Side-chain edits in a minibinder against Anaerococcus CRP

A cysteine lies along one helix of the cAMP-activated global transcriptional regulator CRP from Anaerococcus, among the nonpolar side chains that form much of the site considered here. The binder, a 63-residue miniprotein, lays two helices across this surface. All structures and binding outcomes described below come from a predictive model, and none has been measured.

Target sequence: MNLRQIPIFKNLSEKDLKILEEKIKIEEKIYEKGSYIFNQGEIKEDLYFLIEGSILVAKFDANGKRSIIQTFNQKAIFGEVYAYLKEPYDFSAYVQKKSKLIVIKEFRKLINETMPKSFLINYIDLISKKCLVLSQKNQITNQFTLRQKIGNYLLIEENDGKIILDQTREELADFLATTRPSLSRELSNMADENIIKIKGREIYILDMDLLKNLL

Starting binder: MSREEFEKELRRLLRFVKKAYTLMFSIDDDDDGSNERPRAAIARLLSFFFAFLRRLRRRLRRR

In silico complex, binder last:
């Protein structure tokens, strides 16, 4: 099996990959339409990688009503949080059509016991990317004021109180679901209030506590 | 960073991610404003969490 097809192994050195190959418990598995990879309430120690197929992630309420959370229709890793925590799933994973997965068993043990440093960094990066997607969805679907959206973005992106903007004002406005004029006006207001200082593409957080209080 | 310390920090990190997912799953899609409190809680969790993740990643690389 080619481990490099799974993103968390893609950029590992040959040495690090051999260490993992000697310890990893891994299989390819085919799931038929209508089956469940896991049910709500189950504890699973497996990390899952969808190669092809379609997986519906859903939550059931106390009355049995299904709420669809998301669908995986292309290559995706899932279960990465619950496999490590070994806590009951808050949702189910239903197979919408015949699907081929790679299943990494005993994932917490693999993380805790065998780790080249590069693999641990890749796992942290996976978690970071998943959190970024969740943050973007939360900002788009909520009713936060523009100042709160800016404040949250700055707190996410800062490094020692400094943000280097890689985006134009228009691109950032699109990301925050606002207009360029409104974004520019609010940034100026925050600067006038001594919350931030703006120097070209650089933004400095002048008062971290004030910024955190926006949220 | 010791392996014991890494495991402790990782568990803390993942519990916050799980909590953020659980709150997000309670979001009503009807856009009636009833979702303001959970979304604010999610935003606060994730903002502190990204700072924590970035620090953890740096500490792993420097050793």
């Amino acid at each position: 099996m080619n481990l490099r097809q799974i993103p968390i192994f893609k950029n590992l050195s040959e040495k690090d990959l051999k260490i993992l190959e000697e310890k990893i418990k891994i299989e390819e598995k085919i799931y038929e339409k209508g089956s469940y990879i896991f049910n709500q309430g189950e504890i699973k120690e497996d990390l899952y990688f969808l190669i092809e197929g379609s997986i519906l992630v859903a939550k059931f309420d106390a009355n049995g009503k299904r709420s669809i959370i998301q669908t995986f229709n292309q290559k995706a890793i899932f279960g990465e949080v619950y496999a490590y925590l070994k806590e009951p799933y808050d949702f189910s994973a239903y197979v919408q059509k015949k699907s081929k997965l790679i299943v990494i068993k005993e994932f917490r043990k693999l993380i805790n016991e065998t780790m080249p440093k590069s693999f641990l960094i890749n796992y942290i990066d996976l978690i970071s990317k998943k959190c970024l997607v969740l943050s973007q969805k939360n900002q788009i679907t909520n009713q936060f004021t523009l100042r709160q959206k800016i404040g949250n973005y700055l707190l996410i992106e800062e490094n020692d109180g400094k943000i280097i903007l890689d985006q134009t004002r228009e691109e950032l406005a699109d990301f925050l679901a606002t207009t360029r004029p409104s974004l520019s006006r609010e940034l100026s207001n925050m600067a006038d209030e001594n919350i931030i200082k703006i120097k070209g593409r650089e933004i400095y957080i002048l008062d971290m506590d004030l910024l955190k209080n926006l949220l | 960073m010791s392996r014991e310390e890494f495991e402790k920090e990782l568990r803390r990190l993942l519990r916050f991610v799980k909590k953020a997912y659980t709150l997000m799953f309670s979001i009503d899609d009807d856009d009636d404003g009833s979702n303001e409190r959970p979304r604010a809680a999610i935003a606060r969790l994730l903002s502190f969490f990204f700072a924590f993740l970035r620090r953890l990643r740096r500490r792993l690389r420097r050793r």

Residues numbered up to 63 belong to the binder, and all higher numbers to the target, whose cysteine is Cys131. Each mutant is built on and compared with the best design so far, called the template.

1. Leu10Phe alters a first-helix residue lying against the target's Tyr84 and Tyr123. It comes with Glu36Asp, Phe49Met and Arg61Trp in the second helix, where Glu36 has no lasting partner, Phe49 covers Cys131 and Arg61 grazes Ile121. With these edits, predicted binding comes out weaker than for the template, which is retained. Phe10 and Met49 keep the old partners, Asp36 stays free and Trp61 settles on Ile121. Arg63 loses a backbone hydrogen bond to Lys117, but others form elsewhere, so the contacts offer no clear explanation.

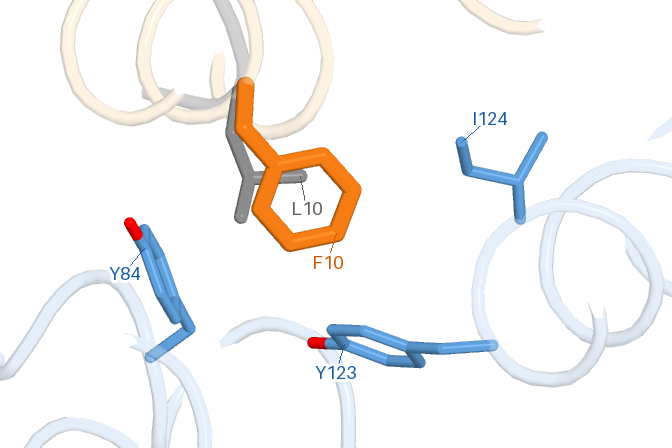
Leu10Phe beside Tyr84, Tyr123 and Ile124, with the old side chain gray, the new one orange and target residues blue. Each close-up shows one of several predicted models, with close polar atoms joined by dashes; only those that persist from model to model count as bonds in the text.

2. Lys18Tyr replaces a first-helix lysine that rests on Tyr82 and Leu85 and pairs with Glu87. Arg39Tyr replaces a second-helix arginine touching Asn138, Thr141 and Asn142. When binding to the target is assessed, the mutant is predicted to bind less strongly than the template and is set aside. Tyr18 keeps its neighbours but cannot form the salt bridge, while Tyr39 holds only Asn138, giving up the hydrogen bonds to Thr141. Either polar loss could be responsible.

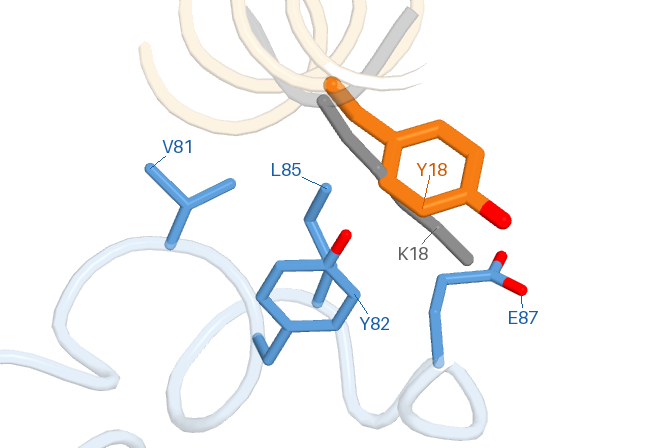
Lys18Tyr with the target's Val81, Tyr82, Leu85 and Glu87.

3. Leu14Val shortens a first-helix side chain nestled among Val81, Tyr84, Leu85 and Ile127, and Ile42Gln changes a second-helix residue lying on Asn138. The model suggests that the pair leaves affinity far lower than before, so the template stands. The mutant cannot be placed reliably on the target, and its contacts are unknown. Valine may underfill the nonpolar pocket, although the polar glutamine could also contribute.

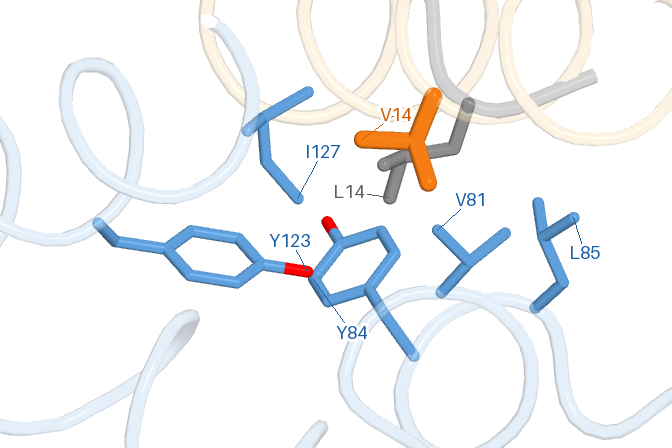
Leu14Val, laid onto the template's pose, among Val81, Tyr84, Leu85, Tyr123 and Ile127.

4. Lys18Ile is combined with Ile42Trp, Ala43Glu and Leu46Met. Lys18 pairs with Glu87, Ile42 meets Asn138, Ala43 lies just within reach of Asn138, Phe144 and Asn152, and Leu46 covers Cys131, Leu134 and Ser135. These edits in the binder are predicted to weaken binding greatly, and none is kept. Again no dependable pose emerges. Removing the lysine's charge may matter, as may adding bulk and charge to the contact face of the second helix.

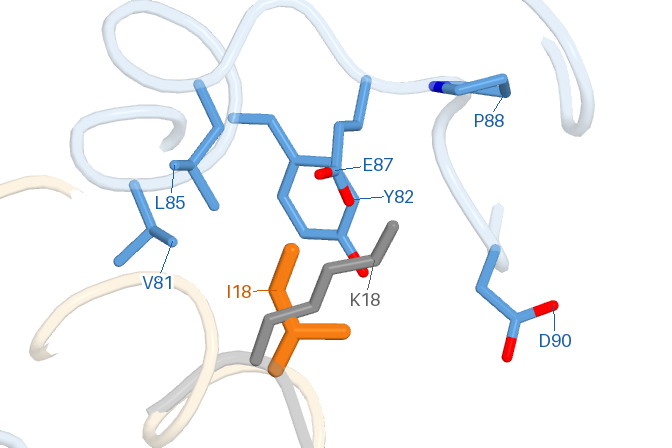
Lys18Ile near the target's Tyr82, Leu85, Glu87 and Asp90.

5. Glu7Asp shortens an acid that leans on Asn112, and Arg54Glu reverses a charge that only skims Leu155, Ile156 and Glu158. The mutant's predicted affinity probably stays level with that of the template, which remains in place. Asp7 hydrogen-bonds to Tyr84 and forms a salt bridge with Arg108, while Glu54 has no regular partner. Position 7 appears to trade one polar arrangement for another.

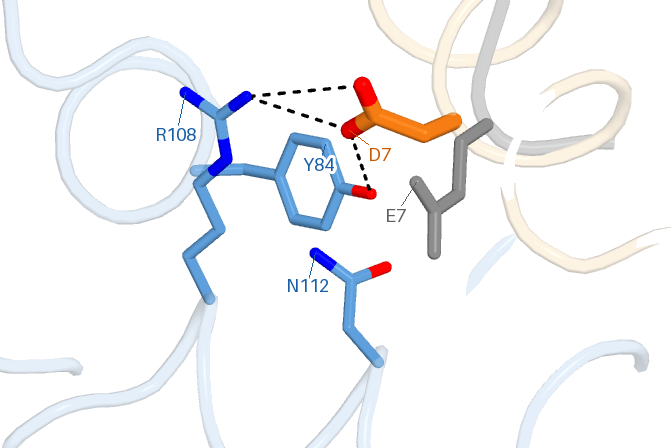
Glu7Asp with the target's Tyr84, Arg108 and Asn112.

6. Arg44Tyr and Leu56Phe alter second-helix residues that scarcely reach Leu215 and Ile124, respectively. With both edits, computed binding comes out stronger, and the mutant becomes the template. Tyr44 lies against Phe144 and Asn152, and Phe56 against Ile124. Each turns a marginal contact into real packing, which plausibly explains the gain, though their shares cannot be separated.

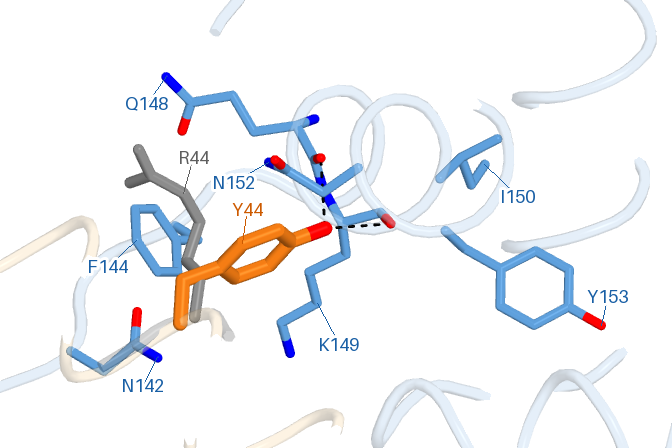
Arg44Tyr near the target's Phe144, Gln148, Lys149 and Asn152.

7. Arg11Glu reverses a first-helix charge that rests on Leu85 close to the like-charged Arg108. Leu46Pro replaces the leucine over Cys131, Leu134 and Ser135. This mutant is expected to bind less strongly than the template and is discarded. Glu11 does pair with Arg108, but Pro46 loses the leucine's contacts, the pose shifts and Arg39 lets go of Asn138. Proline lacks the amide hydrogen that a helix relies on, making it the likelier cause.

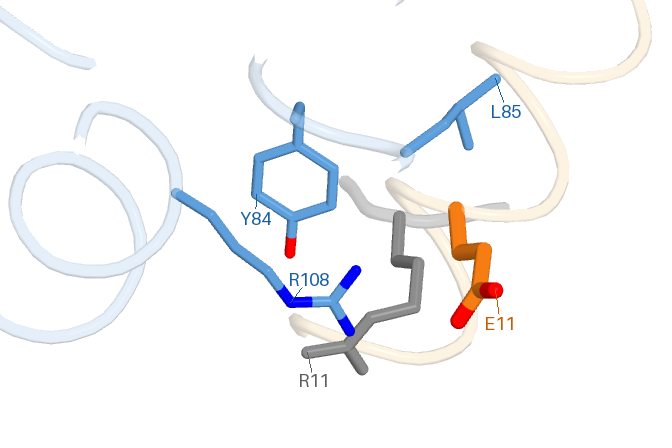
Arg11Glu with the target's Tyr84, Leu85 and Arg108.

8. Tyr44Gln, made alone, replaces the ring lying against Phe144 and Asn152. The model suggests that it leaves affinity higher than before, and it enters the template. Gln44 keeps both partners, reaches Asn142 and Lys149, and hydrogen-bonds to Asn152, while the binder's Leu45 now meets Ile156. A slimmer, neutral side chain seems to fit this partly polar patch better than the ring does.

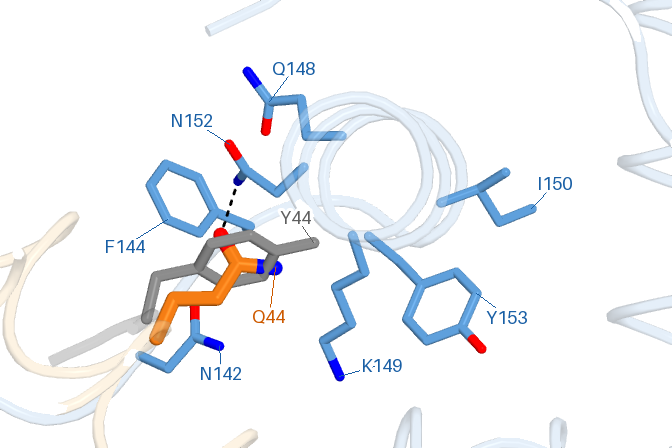
Tyr44Gln among the target's Asn142, Phe144, Lys149 and Asn152.

9. Met24Trp enlarges a first-helix residue on Leu134 and Asn138, and Arg39Ser truncates the arginine that now hydrogen-bonds to Asn138 and touches Ile140. Together the edits are predicted to leave binding about as it is, and neither is carried forward. Trp24 adds Lys137, and Ser39 hydrogen-bonds to Asn138 and Asn142. Elsewhere Arg12 parts from Glu157 and Phe16 from Ile156, so gains and losses may cancel.

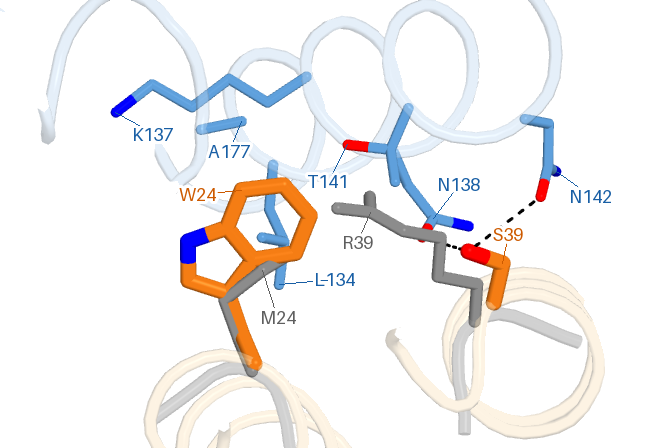
Met24Trp and Arg39Ser with the target's Leu134, Lys137, Asn138 and Asn142.

10. Arg15Tyr and Phe16Leu change neighbours in the first helix, where Arg15 rests on Leu85 and pairs with Glu87, and Phe16 touches Ile156. Predicted affinity probably remains level with the template's, and the template is unchanged. Tyr15 only brushes the arginine's partners, and Leu16 has none. The pose shifts, bringing Leu13 onto Ile127 and Tyr21 to Ile69 and Gln70, which may compensate.

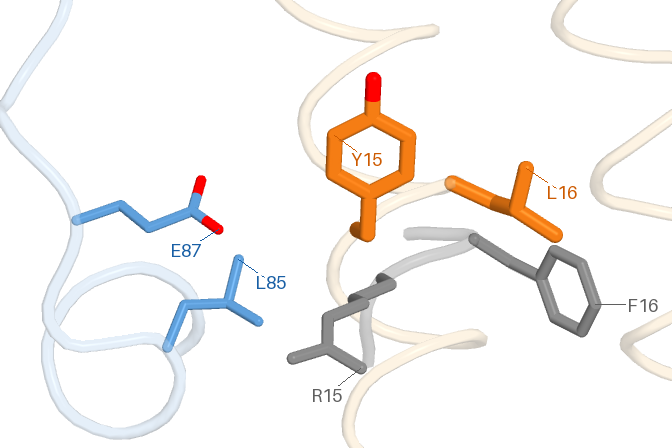
Arg15Tyr and Phe16Leu with the target's Leu85 and Glu87.

11. Leu10Met and Leu14Val alter the leucines that share Tyr84. They come with Thr22Arg, at a residue on the fringe of Tyr82 and Asp90, and Arg39Met, at the arginine bonded to Asn138. With these edits, modelled binding comes out far weaker, and the template stays. Met10 adds Ile124 and Arg22 pairs with Asp90, but Val14 exchanges Ile127 for Tyr123, and Met39 touches Asn138 without hydrogen bonds. Val14 has now accompanied two large predicted losses, which casts suspicion on it without isolating it.

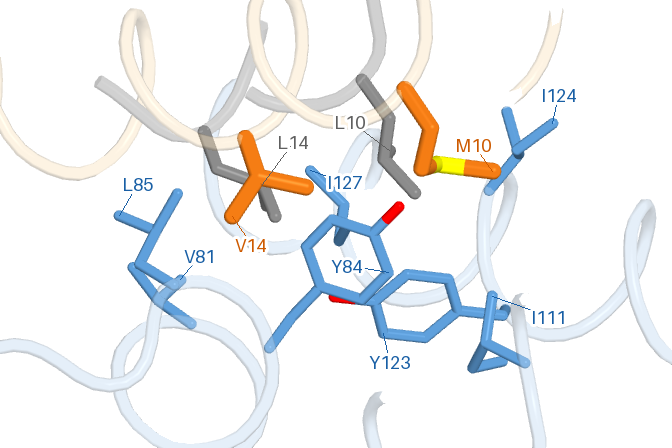
Leu14Val and Leu10Met among the target's Val81, Tyr84, Leu85, Tyr123, Ile124 and Ile127.

12. Asp31Gln removes a charge from the loop between the binder's helices, at a residue with no lasting target contact. The mutant is predicted to bind about as strongly as the template and is not adopted. Gln31 is equally unengaged, which probably explains the indifference.

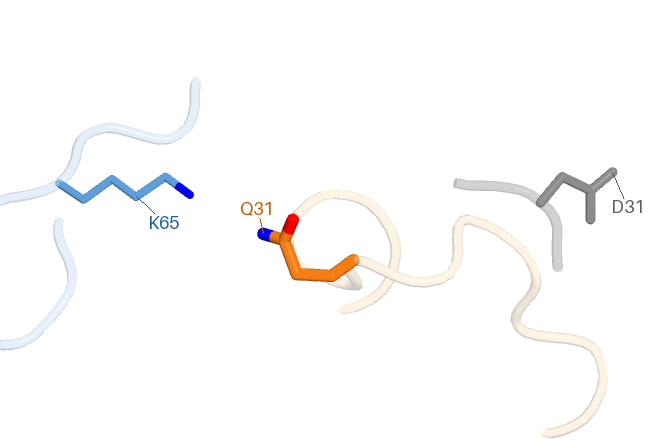
Asp31Gln near the target's Lys65.

13. Ser2Thr and Arg3Ser change the binder's amino terminus, where Ser2 is free and Arg3 grazes Asn112 and Glu113. Phe49Tyr adds a hydroxyl to the ring on Ile127, Ser128 and Cys131, and Arg61Tyr replaces a residue whose backbone bonds to Lys117. The model suggests that these edits leave affinity higher than before, and all four join the template. Tyr49 preserves the packing and hydrogen-bonds to both the side chain and backbone of Ser128. Tyr61 lies on Ile121, while Thr2 and Ser3 are free. The hydroxyl is an attractive explanation, but it is not tested alone.

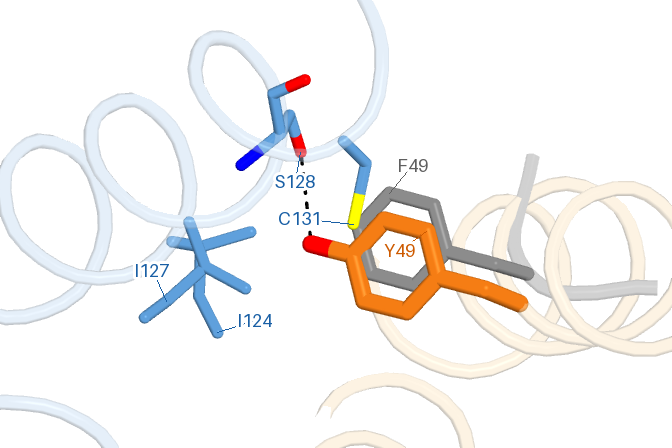
Phe49Tyr with the target's Ile124, Ile127, Ser128 and Cys131.

14. Phe48Gln, a single edit, replaces a second-helix ring that rests against Asn152 and Ile156. This edit in the binder is predicted to weaken binding and is dropped. Gln48 makes no persistent contact, so the position appears to need a large nonpolar surface that the amide cannot supply.

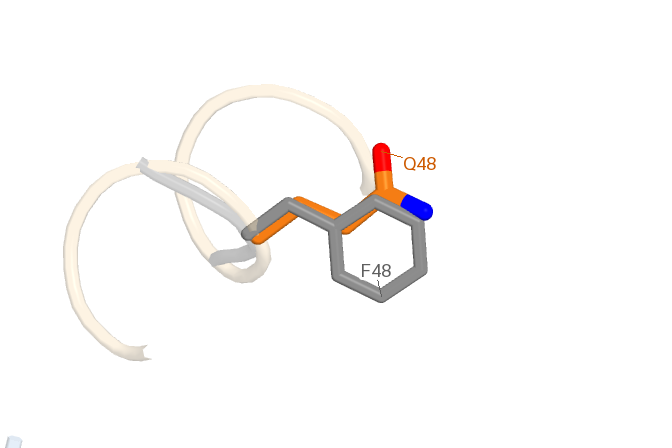
Phe48Gln, with no target residue close enough to be drawn.

15. Glu7Gln neutralises the acid hydrogen-bonded to Asn112. Gln44Glu charges the amide that now bonds to Asn142 and lies on Phe144 and Asn152. The mutant's predicted affinity probably sinks below that of the template, which is kept. Gln7 still touches Asn112 but loses the hydrogen bond, and Glu44 retains only Phe144. Shapes hardly change, so charge at one or both positions is the likely cause.

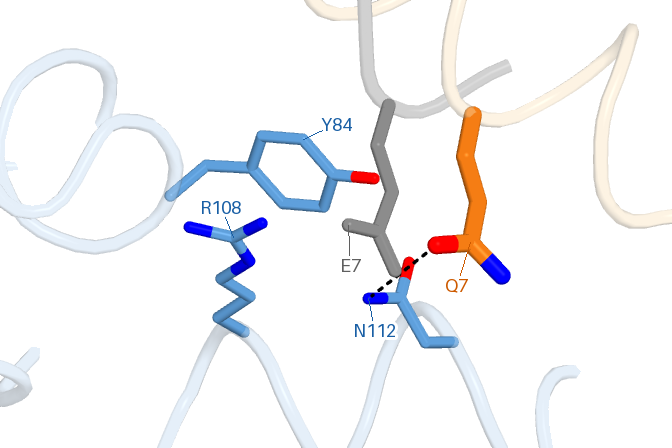
Glu7Gln with the target's Tyr84, Arg108 and Asn112.

16. Ser3Pro alters a free residue at the start of the first helix, and Arg11Val replaces the arginine lying on Tyr84 and Leu85 near Arg108. With this pair, computed binding comes out about equal to the template's, and neither edit is kept. Pro3 remains free, and Val11 touches only Leu85. Relief of the repulsion from Arg108 may offset the lost packing.

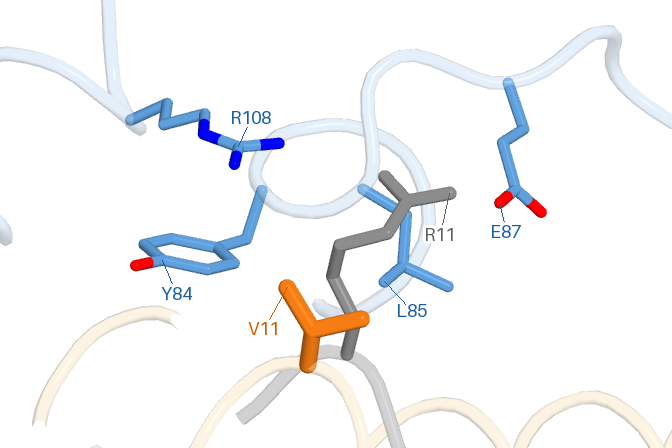
Arg11Val with the target's Tyr84, Leu85, Glu87 and Arg108.

17. Gln44Ile replaces the amide that bonds to Asn142 and meets Phe144 and Asn152, and Arg63Ser shortens the unengaged terminal residue. The mutant is predicted to bind more strongly and becomes the template. Ile44 gives up the hydrogen bond but sits against Phe144, Gln148 and Asn152. Ala43 also reaches Phe144 and Lys19 meets Ile156, though Phe56 loosens from Ile124. Since Ser63 touches nothing, position 44 is the likelier source, with a compact, uncharged fit apparently mattering more than hydrogen bonding.

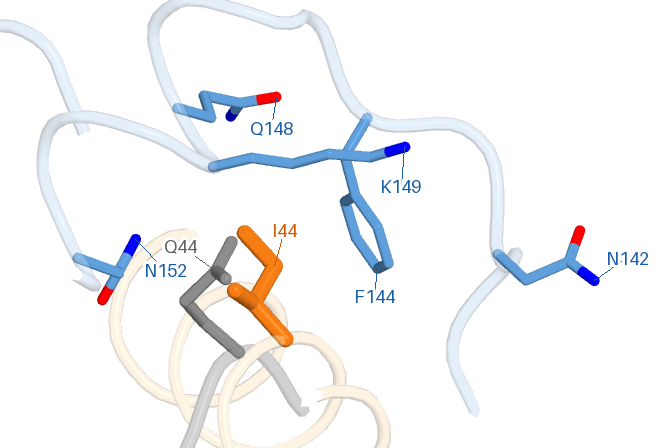
Gln44Ile among the target's Asn142, Phe144, Gln148, Lys149 and Asn152.

18. Phe16Asn, Phe52His and Phe56Leu replace three rings, of which the first rests on Ile156 and Phe175, the second on Phe175, and the third only grazes Ile124. Arg39Tyr again changes the arginine bonded to Asn138. The model suggests that affinity ends far lower than before, and the template is retained. Asn16 and His52 both leave Phe175, Tyr39 touches Asn138 without hydrogen bonds, and Leu56 settles on Ile124. Because leucine is tolerated at position 16 in mutant 10, uncovering Phe175 from both sides is a plausible cause, as is the change at position 39.

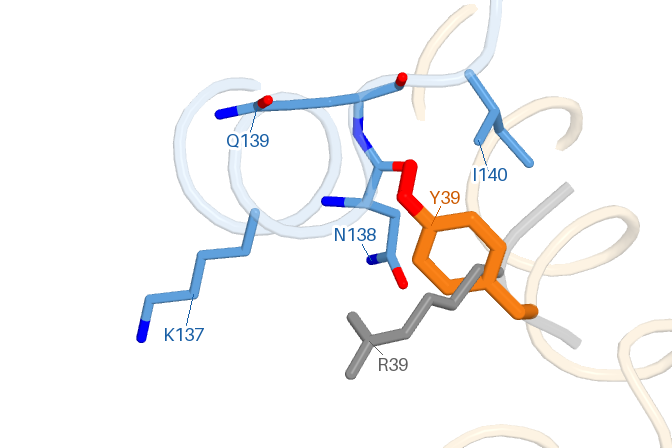
Arg39Tyr with the target's Lys137, Asn138, Gln139 and Ile140.

The best design overall is mutant 17, which carries Ser2Thr, Arg3Ser, Arg44Ile, Phe49Tyr, Leu56Phe, Arg61Tyr and Arg63Ser. It is predicted to bind far more strongly than the starting binder, through a confidently modelled interface.

Final binder: MTSEEFEKELRRLLRFVKKAYTLMFSIDDDDDGSNERPRAAIAILLSFYFAFLRRFRRRLYRS

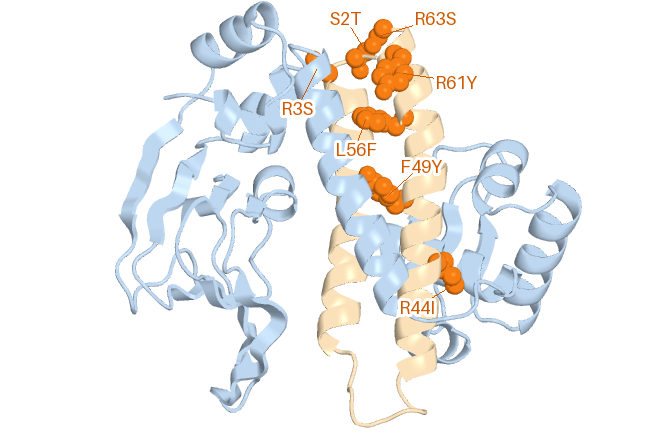
The whole final complex, with the target pale blue, the binder pale orange and side chains that differ from the start as orange spheres.

The predictions favor a binder that covers this target's nonpolar surface with both helices. Leu10 and Leu14 fill the region around Tyr84, Tyr123 and Ile127, Leu46 and Tyr49 enclose Cys131, and Phe16, Phe48 and Phe52 gather around Phe175. Single edits give the firmest evidence, supporting phenylalanine over glutamine at position 48 and glutamine over tyrosine at 44. Isoleucine at 44 appears better still, suggesting a compact, neutral side chain against Phe144 and Asn152.

Combined edits more tentatively favor an acid at position 7, lysine at 18 facing Glu87, arginine or serine at 39 bonded to Asn138, and a ring at 49 with a hydroxyl for Ser128. Positions 3, 11 and 31 appear permissive. On the same tentative footing, the predictions argue against shortening Leu14, putting glutamine or tryptophan in place of Ile42, charging position 44, placing proline at 46, and making the residues around Phe175 polar.